Q: The target is an antibiotic biosynthesis monooxygenase from Actinomycetes, and the binder is a nanobody.

Target sequence: MIAQIVTLQVRPGELDGFTAAIAENAAASVATEDGCLQFDVVATAADDHSFVLYERYTDEAALAAHRATDHFARWTRAVGRYVVDGSKVNTVGTVTVHRG

Starting nanobody: EVQLLESGGGEVQPGGSLRLSCAASGFTLDDYVVSWYRQAPGKQREWVSTIEIDGDTYYAESVKGRFTISRDNAKNTLYLQMSSLRAEDTAVYYCARNGSEFGTFPDSKPRMVWGQGTLVTVKP

In silico complex, binder last:
């Protein structure tokens, strides 16, 4: 079981567009990808447009399949539009302890 | 017509290096998520590396630190720089583009656009 943790900053005035774009990606990922187990979008306590995405996939192949989808491609185009350049950081790891 | 054409495969000694190329035609490479896959004899095709539209790169754990994906948008070409090659890297390597236009009917599964592949053989 693989987790992807994404941290990012949203450009001033772009919160609504960002929210719509990531909501589409999250919903489509969970609804259409057998290997997408969870997709949470977390607004942090900071007042600076900071977000964390917490995503879980069955394995490495499932995460690769996620990146092959059209809804992922639409999301990555939206990143250039709504997200501060260079602020998106992806961390991928194996889930060693899970409590649902 | 959308096409992907791989080249640069061949024989190499263990520890050697190769650079694979994938020439794209019929579409603009940096408008799509593009990947390398490989298939060893008798095994299922496995993911190797991906580059996102925004340029972020990802690697399978088995190749991390040894392989580098890149693209040259002026040449509309995807690359895989392979180093520290091992016998287990022997496979046909394919480049692939995400299927940007999935018909909602009849297919619900992602459809990749694939090249024909280039063979990499790492001698024992």
């Amino acid at each position: 079981m693989i987790a992807q943790i994404v941290t990012l900053q949203v450009r001033p005035g772009e919160l609504d567009g960002f929210t719509a774009a990531i909501a589409e990606n999250a919903a489509a990922s969970v609804a259409t990808e057998d290997g997408c187990l969870q997709f949470d979008v977390v607004a942090t306590a900071a007042d600076d447009h900071s977000f964390v995405l917490y995503e879980r996939y069955t394995d490495e192949a499932a995460l690769a399949a996620h990146r092959a989808t059209d809804h992922f491609a639409r999301w990555t185009r939206a990143v250039g539009r709504y997200v501060v350049d260079g602020s998106k950081v992806n961390t991928v790891g194996t889930v060693t302890v899970h409590r649902g | 017509e959308v096409q992907l054409l791989e080249s640069g495969g061949g024989e190499v000694q263990p520890g050697g290096s190769l650079r694979l190329s994938c020439a794209a035609s019929g579409f603009t490479l940096d408008d799509y998520v593009v990947s390398w896959y490989r298939q060893a004899p008798g095994k299922q095709r496995e993911w190797v590396s991906t580059i996102e539209i925004d340029g972020d790169t990802y690697y399978a754990e088995s190749v991390k630190g040894r392989f580098t994906i890149s693209r040259d948008n002026a040449k509309n070409t995807l690359y895989l720089q392979m180093s520290s090659l091992r016998a287990e890297d022997t496979a046909v390597y394919y480049c692939a583009r995400n299927g940007s236009e999935f018909g909602t009917f009849p297919d619900s599964k992602p459809r990749m656009v694939w090249g024909q592949g280039t063979l990499v053989t790492v001698k024992p």

Where do they meet?

A: On a mostly helical site that includes target Ala68, Phe72 and Ala73, the basic Arg67, Arg74, Arg77 and Lys88, and a loop carrying Thr69 and Asp70. The nanobody's CDR2 supplies much of the starting contact, helped by CDR1, CDR3 and the framework. Numbering is sequential along each chain, with no antibody scheme. All structures and binding changes here come from a computational model, not from measurement.

Q: What does E52L/G99L do to the nanobody?

A: Glu52 in CDR2 rests on target Phe72, hydrogen-bonds to Thr76 and forms a salt bridge with Lys88. Gly99 in CDR3 grazes target Ala68 and Asp70. The variant scores far below the start and has no reliable pose. Leucine cannot make glutamate's polar contacts and may crowd the glycine's position, so either mutation could be responsible.

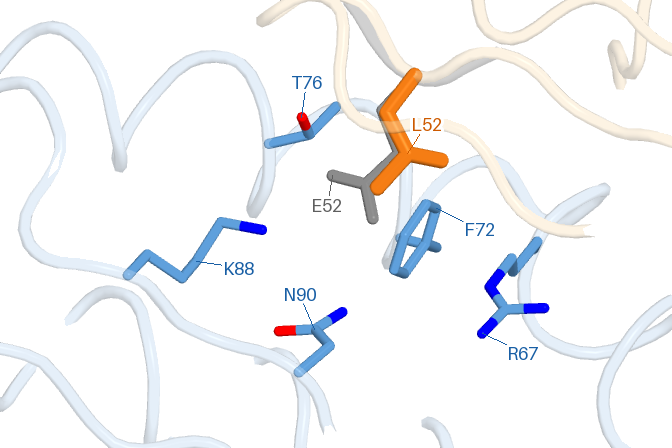
E52L near target Phe72, Thr76 and Lys88, with the old side chain gray, the new one orange and target residues blue. The close-ups each come from a single predicted structure, whose polar contacts are dashed; some don't hold up in repeat predictions, and the text doesn't count them.

Q: And I53A/Y58K?

A: In CDR2, Ile53 lies against target Ala73, Thr76 and Arg77, while Tyr58 contacts target Arg67 and hydrogen-bonds to Asn90. The modelled interface deteriorates sharply, leaving no dependable placement. Both mutations remove packing surface, and lysine may be repelled by the target's arginine.

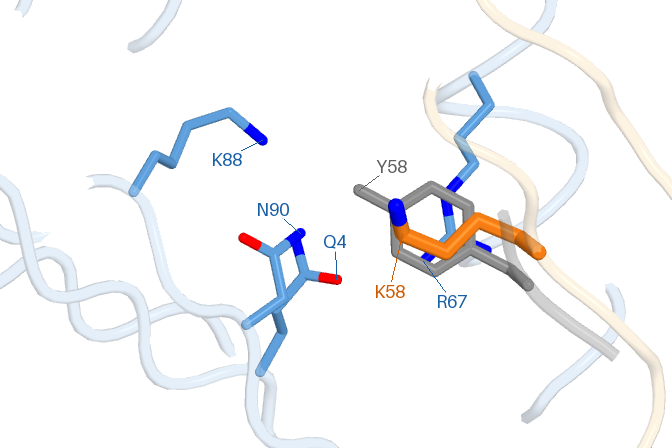
Y58K beside target Arg67, Lys88 and Asn90.

Q: How does D54N/G103W fare?

A: Asp54 in CDR2 forms a salt bridge with target Lys88; Gly103 in CDR3 has no steady contact. This variant scores above the start and becomes the incumbent, the design that further mutations build on. Asn54 trades the bridge for a backbone hydrogen bond with target Thr76, and Trp103 just brushes target Arg74. Binder Gly99 gains a backbone bond to target Ala68, and Glu101 settles against target Arg74 and Arg77, while binder Asp31, Thr50 and Met112 lose contacts. The gain may reflect CDR3 resettling, though neither mutation can be credited alone.

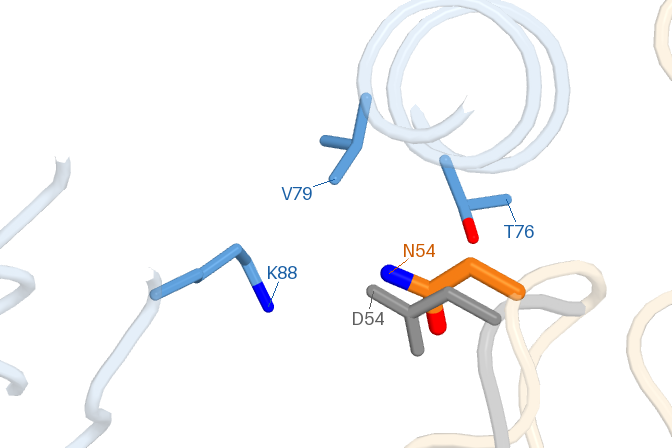
D54N with target Thr76, Val79 and Lys88.

Q: What about W103K/S108H?

A: Trp103 has only that glancing contact with target Arg74, and Ser108, also in CDR3, sits against target Thr32. The modelled interaction gets much stronger, making this the incumbent. Lys103 makes a backbone hydrogen bond with target Arg74, and His108 keeps the serine's contact. Binder Thr104 also bonds to that arginine, and Pro110 meets target Thr69. Better seating of the whole loop is a plausible reason.

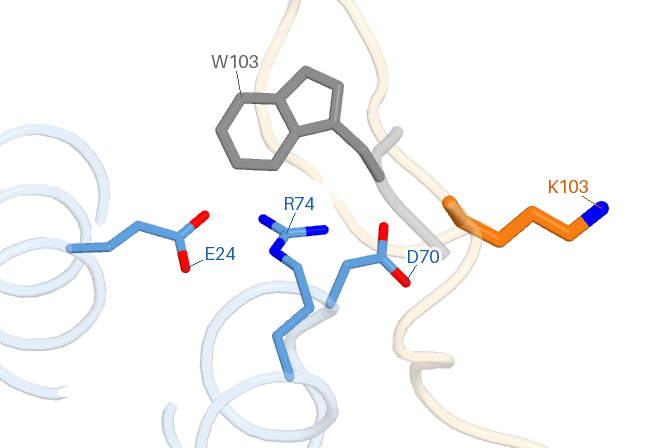
W103K among target Glu24, Asp70 and Arg74.

Q: What happens with N98R/S100R?

A: In CDR3, Asn98 leans on target Ala68, and Ser100 has a backbone hydrogen bond with target Asp70. The pair is predicted to impair binding severely, and no convincing pose emerges. Two long arginines may not fit where the loop runs so close to the target.

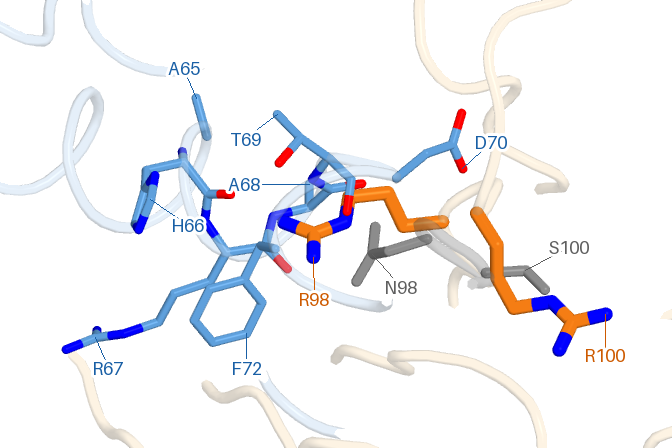
N98R/S100R overlaid on the earlier pose, near target Ala68, Thr69 and Asp70.

Q: And G99T/E101D?

A: Binder Gly99 bonds backbone to backbone with target Ala68. Glu101 lies along target Arg74 and Arg77, forming a salt bridge with the latter. The variant scores below the incumbent. Thr99 hydrogen-bonds to target Asp70, but Ser100 loses its bond there, and Asp101 sits near that same negative charge. Repulsion and the lost arginine contacts probably outweigh new bonds elsewhere.

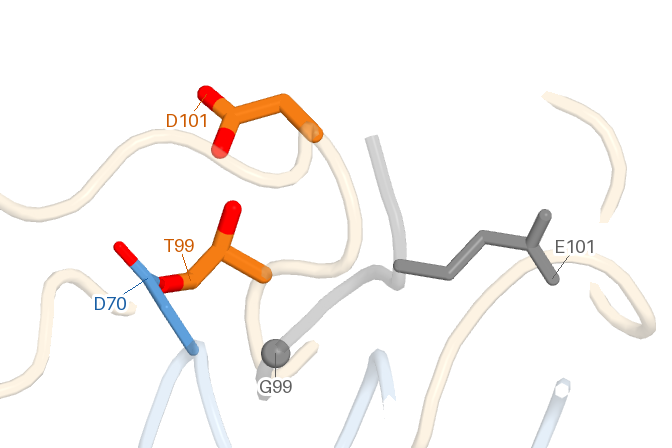
G99T/E101D beside target Asp70, with the old binder laid onto the new pose.

Q: What does S100Y do alone?

A: It replaces the serine that has a backbone bond with target Asp70, and the modelled interface deteriorates greatly. Tyr100 keeps that bond, but binder Asn54 and Lys103 lose theirs to target Thr76 and Arg74. The ring may shift the binder, at a cost that new bonds from its Glu52 and Tyr58 do not repay.

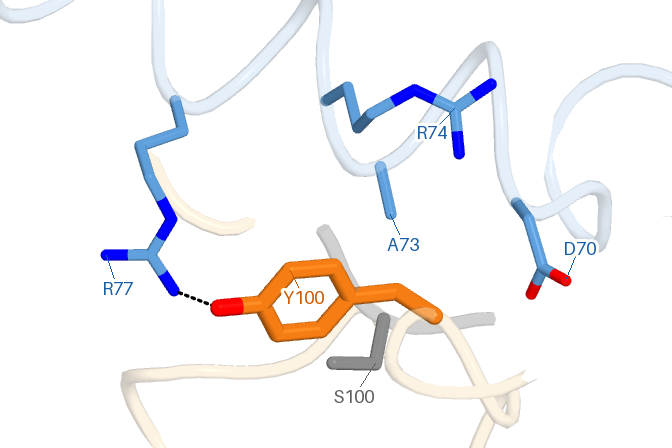
S100Y with target Asp70, Ala73, Arg74 and Arg77.

Q: How about E52M/F105D?

A: In the incumbent, Glu52 rests on target Phe72 and Thr76, and CDR3's Phe105 skims target Asp70. These mutations are predicted to weaken binding greatly, with the pose left uncertain. Methionine removes a charge near target Lys88, and aspartate might repel target Asp70, but the effects cannot be separated.

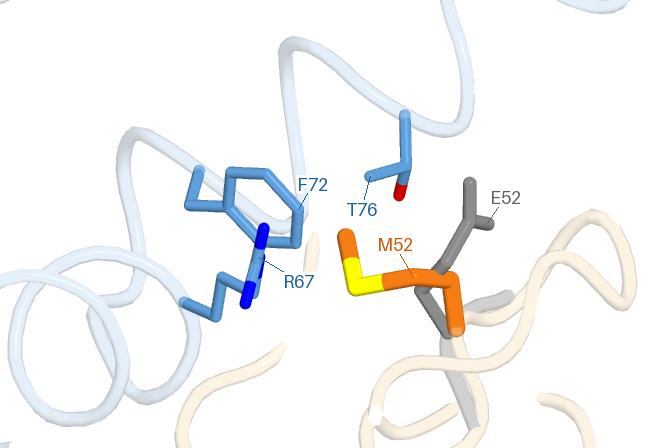
E52M overlaid on the earlier pose, near target Arg67, Phe72 and Thr76.

Q: And G99Y/P110L?

A: Binder Gly99 holds its backbone bond to target Ala68, while Pro110 sits against target Ala68 and Thr69. The variant scores far below the incumbent and cannot be placed reliably. Glycine permits unusual backbone angles and proline restricts them, so replacing both may reshape CDR3.

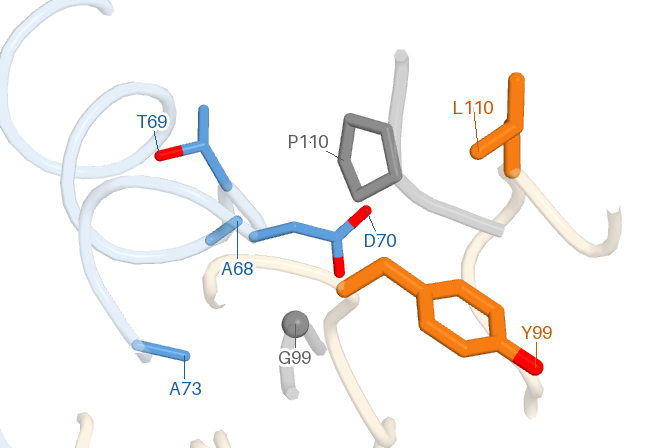
G99Y/P110L overlaid on the earlier pose, by target Ala68, Thr69, Asp70 and Ala73.

Q: What comes of N98W?

A: Binder Asn98 contacts target Ala68. With tryptophan there, the modelled interaction gets much weaker, and no trustworthy pose remains. The large ring system probably lacks room against the helix.

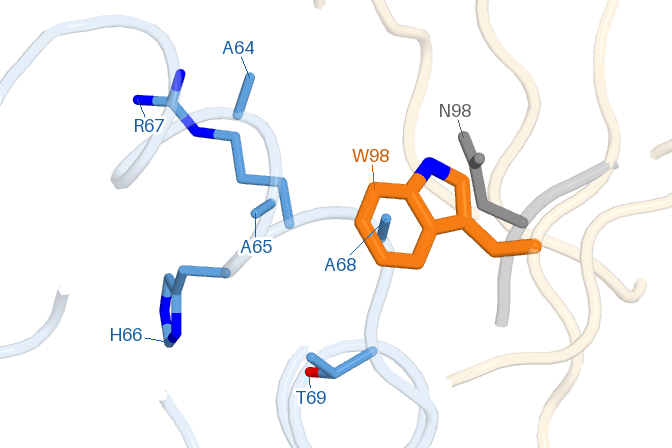
N98W overlaid on the earlier pose, along target Ala64 to Thr69.

Q: And N98V?

A: This swaps the same asparagine, against target Ala68, for a compact nonpolar residue. It too scores far below the incumbent. Val98 keeps the contact, but binder Glu101 and Thr104 lose their hold on target Arg74. Bulk alone therefore cannot explain this position; asparagine's shape and polarity may both help organize the loop.

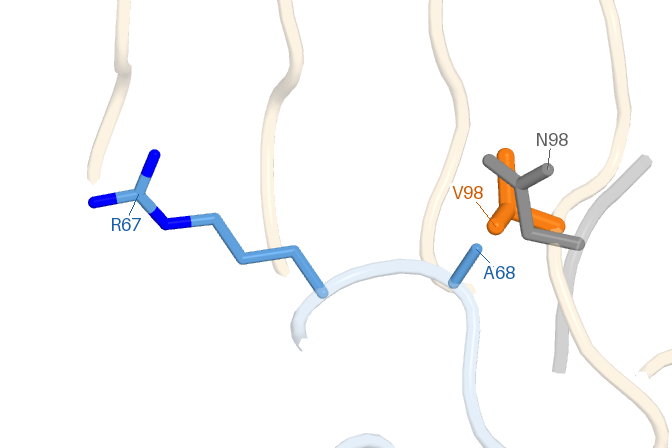
N98V beside target Arg67 and Ala68.

Q: What does T104D do?

A: Thr104 in CDR3 hydrogen-bonds to target Arg74. The mutation is predicted to impair binding heavily. Asp104 finds no steady partner, and binder Glu101 loses its packing against target Arg74 and Arg77. An acid near an arginine does not guarantee a salt bridge, and threonine's geometry seems to matter more here.

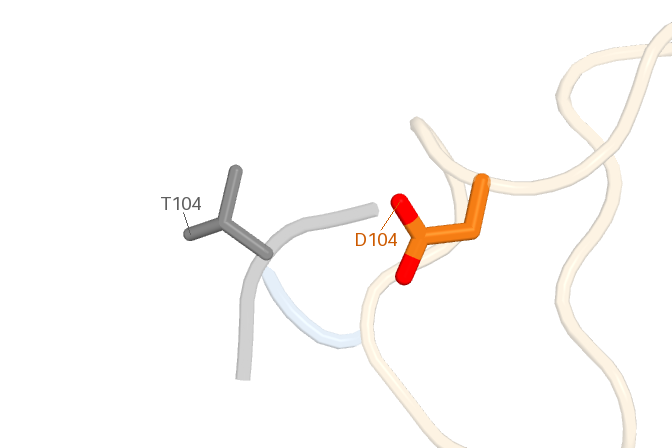
T104D with the old binder laid onto the new pose and no target residue close enough to draw.

Q: How does Y58R/F105Y compare?

A: Binder Tyr58 lies against target Arg67, and Phe105 only brushes target Asp70. The modelled interface deteriorates badly, with no settled pose. Like lysine earlier, arginine at position 58 may meet repulsion from this basic patch, though both come with a second mutation.

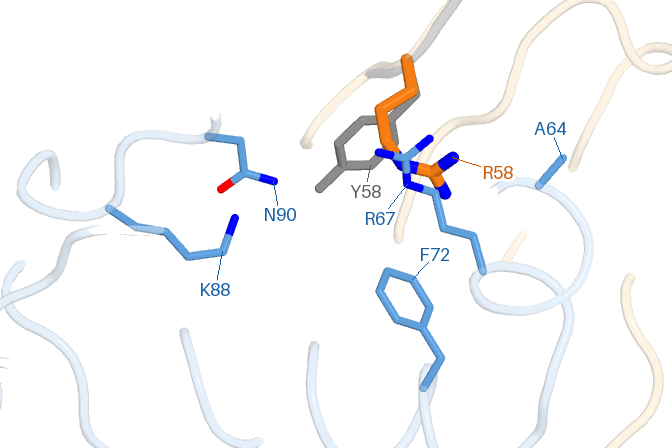
Y58R overlaid on the earlier pose, near target Arg67, Lys88 and Asn90.

Q: What about H108G?

A: Binder His108 rests on target Thr32. Glycine is predicted to improve binding, and this variant becomes the incumbent. Gly108 lightly touches target Thr32, Thr69 and His71, while neighboring Lys109 gains a hydrogen bond to the backbone of target Thr32. Removing the side chain may let the loop bend into that bond.

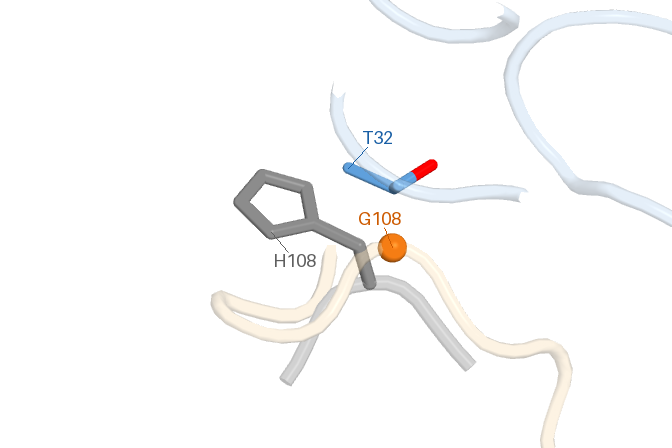
H108G next to target Thr32.

Q: And D31G/E52Y?

A: Asp31 in CDR1 now has no stable contact, while Glu52 still lies against target Phe72 and Thr76. The variant scores far below the new incumbent and lacks a credible pose. Leucine, methionine and tyrosine at position 52 all accompany large losses, which suggests a preference for glutamate, although none is tested alone.

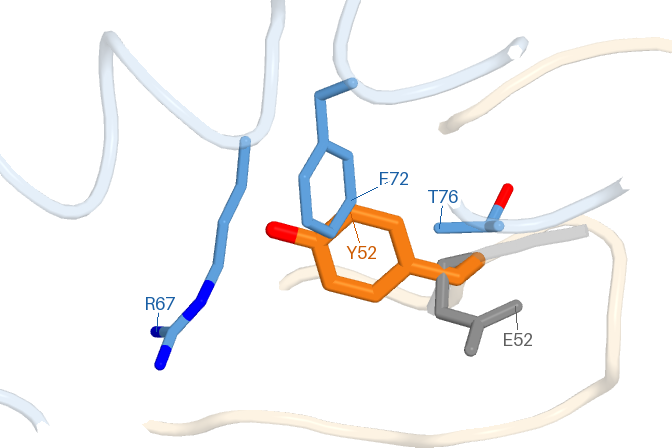
E52Y overlaid on the earlier pose, by target Arg67, Phe72 and Thr76.

Q: What happens with K103G/P110Y?

A: Binder Lys103 lies against target Asp70 and has a backbone bond with Arg74; Pro110 covers target Ala68 and Thr69. The modelled interaction gets far weaker, and the placement becomes unclear. Losing lysine's contact with the acid, or exchanging proline for a bulky aromatic, could unseat CDR3.

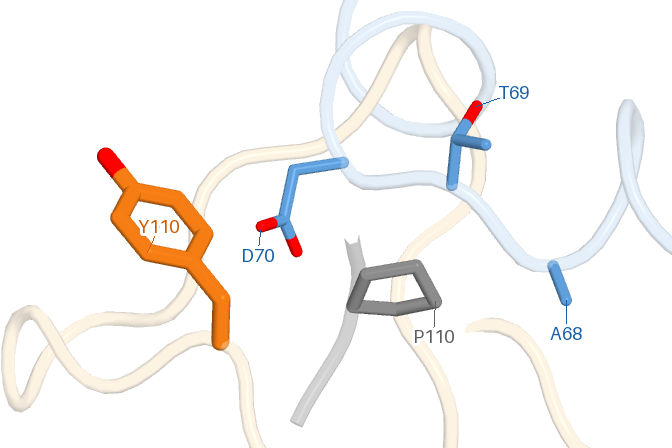
P110Y overlaid on the earlier pose, near target Ala68, Thr69 and Asp70.

Q: How about N98F/E101W?

A: Binder Asn98 touches target Ala68, and Glu101 packs along target Arg74 and Arg77, pairing with the latter's charge. The variant is predicted to weaken binding drastically and yields no reliable pose. That fits the other replacements of Asn98, and tryptophan also cannot form the salt bridge.

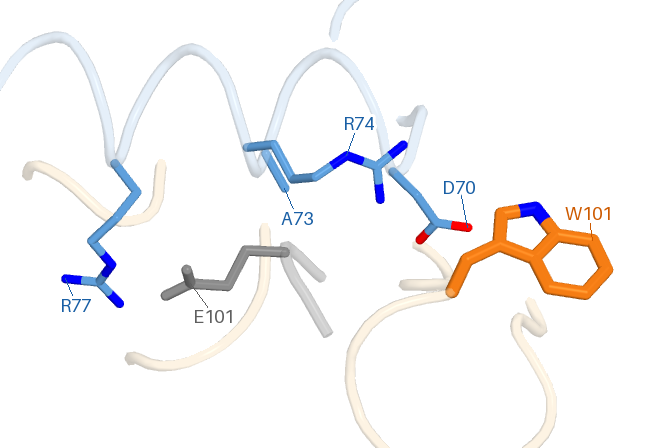
E101W overlaid on the earlier pose, among target Asp70, Ala73, Arg74 and Arg77.

Q: And I53M/D107N?

A: Binder Ile53 contacts target Ala73, and CDR3's Asp107 grazes target Thr32. The variant scores about level with the incumbent, which stays. Met53 reaches target Ala73, Thr76 and Arg77, Asn107 remains peripheral, and binder Asp31 gains a salt bridge to target Arg77. The contacts do not explain why these additions bring no gain.

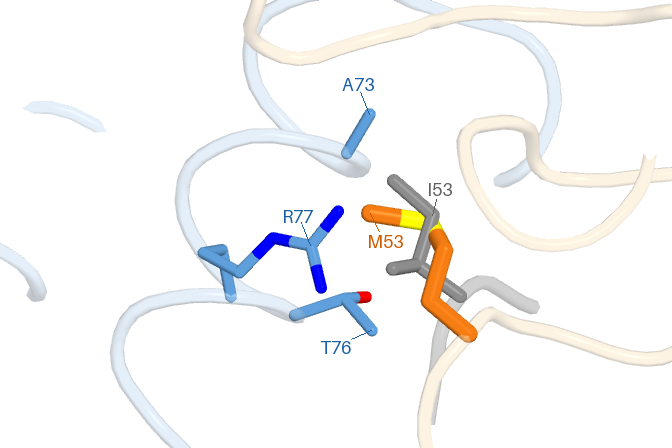
I53M against target Ala73, Thr76 and Arg77.

Q: Which design ranks highest overall?

A: The one carrying D54N/G103K/S108G relative to the start. It scores far above the starting nanobody, and its interface is confidently predicted.

Its sequence: EVQLLESGGGEVQPGGSLRLSCAASGFTLDDYVVSWYRQAPGKQREWVSTIEINGDTYYAESVKGRFTISRDNAKNTLYLQMSSLRAEDTAVYYCARNGSEFKTFPDGKPRMVWGQGTLVTVKP

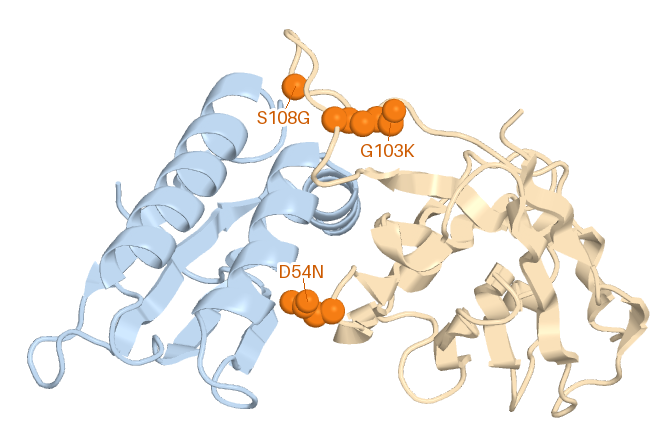
The final complex, with the target pale blue, the binder pale orange and side chains that differ from the start as orange spheres.

Q: What does this target want from a binder?

A: The predictions favor a CDR3 that closely follows the target from Ala68 to Arg77. On the binder, that means asparagine at 98, small Gly99 and Ser100 making backbone bonds, Glu101 reaching the target's arginines, and Lys103 and Thr104 bonding to target Arg74. Binder Pro110 supplies compact packing, and glycine at 108 appears to help Lys109 reach target Thr32.

In CDR2, they favor Glu52 against target Phe72, a hydrophobic residue at 53, Asn54 by target Thr76 and aromatic Tyr58 on target Arg67. Binder Asp56 pairs with target Lys88, and binder Val33, Trp47 and Glu61 add contacts, though these four are never varied.

The clearest things to avoid are tryptophan or valine at 98, tyrosine at 100 and aspartate at 104, each predicted to weaken binding greatly on its own. Paired mutations also argue, less directly, against uncharged replacements at 52, positive charge at 58 and larger residues at 99 or 110.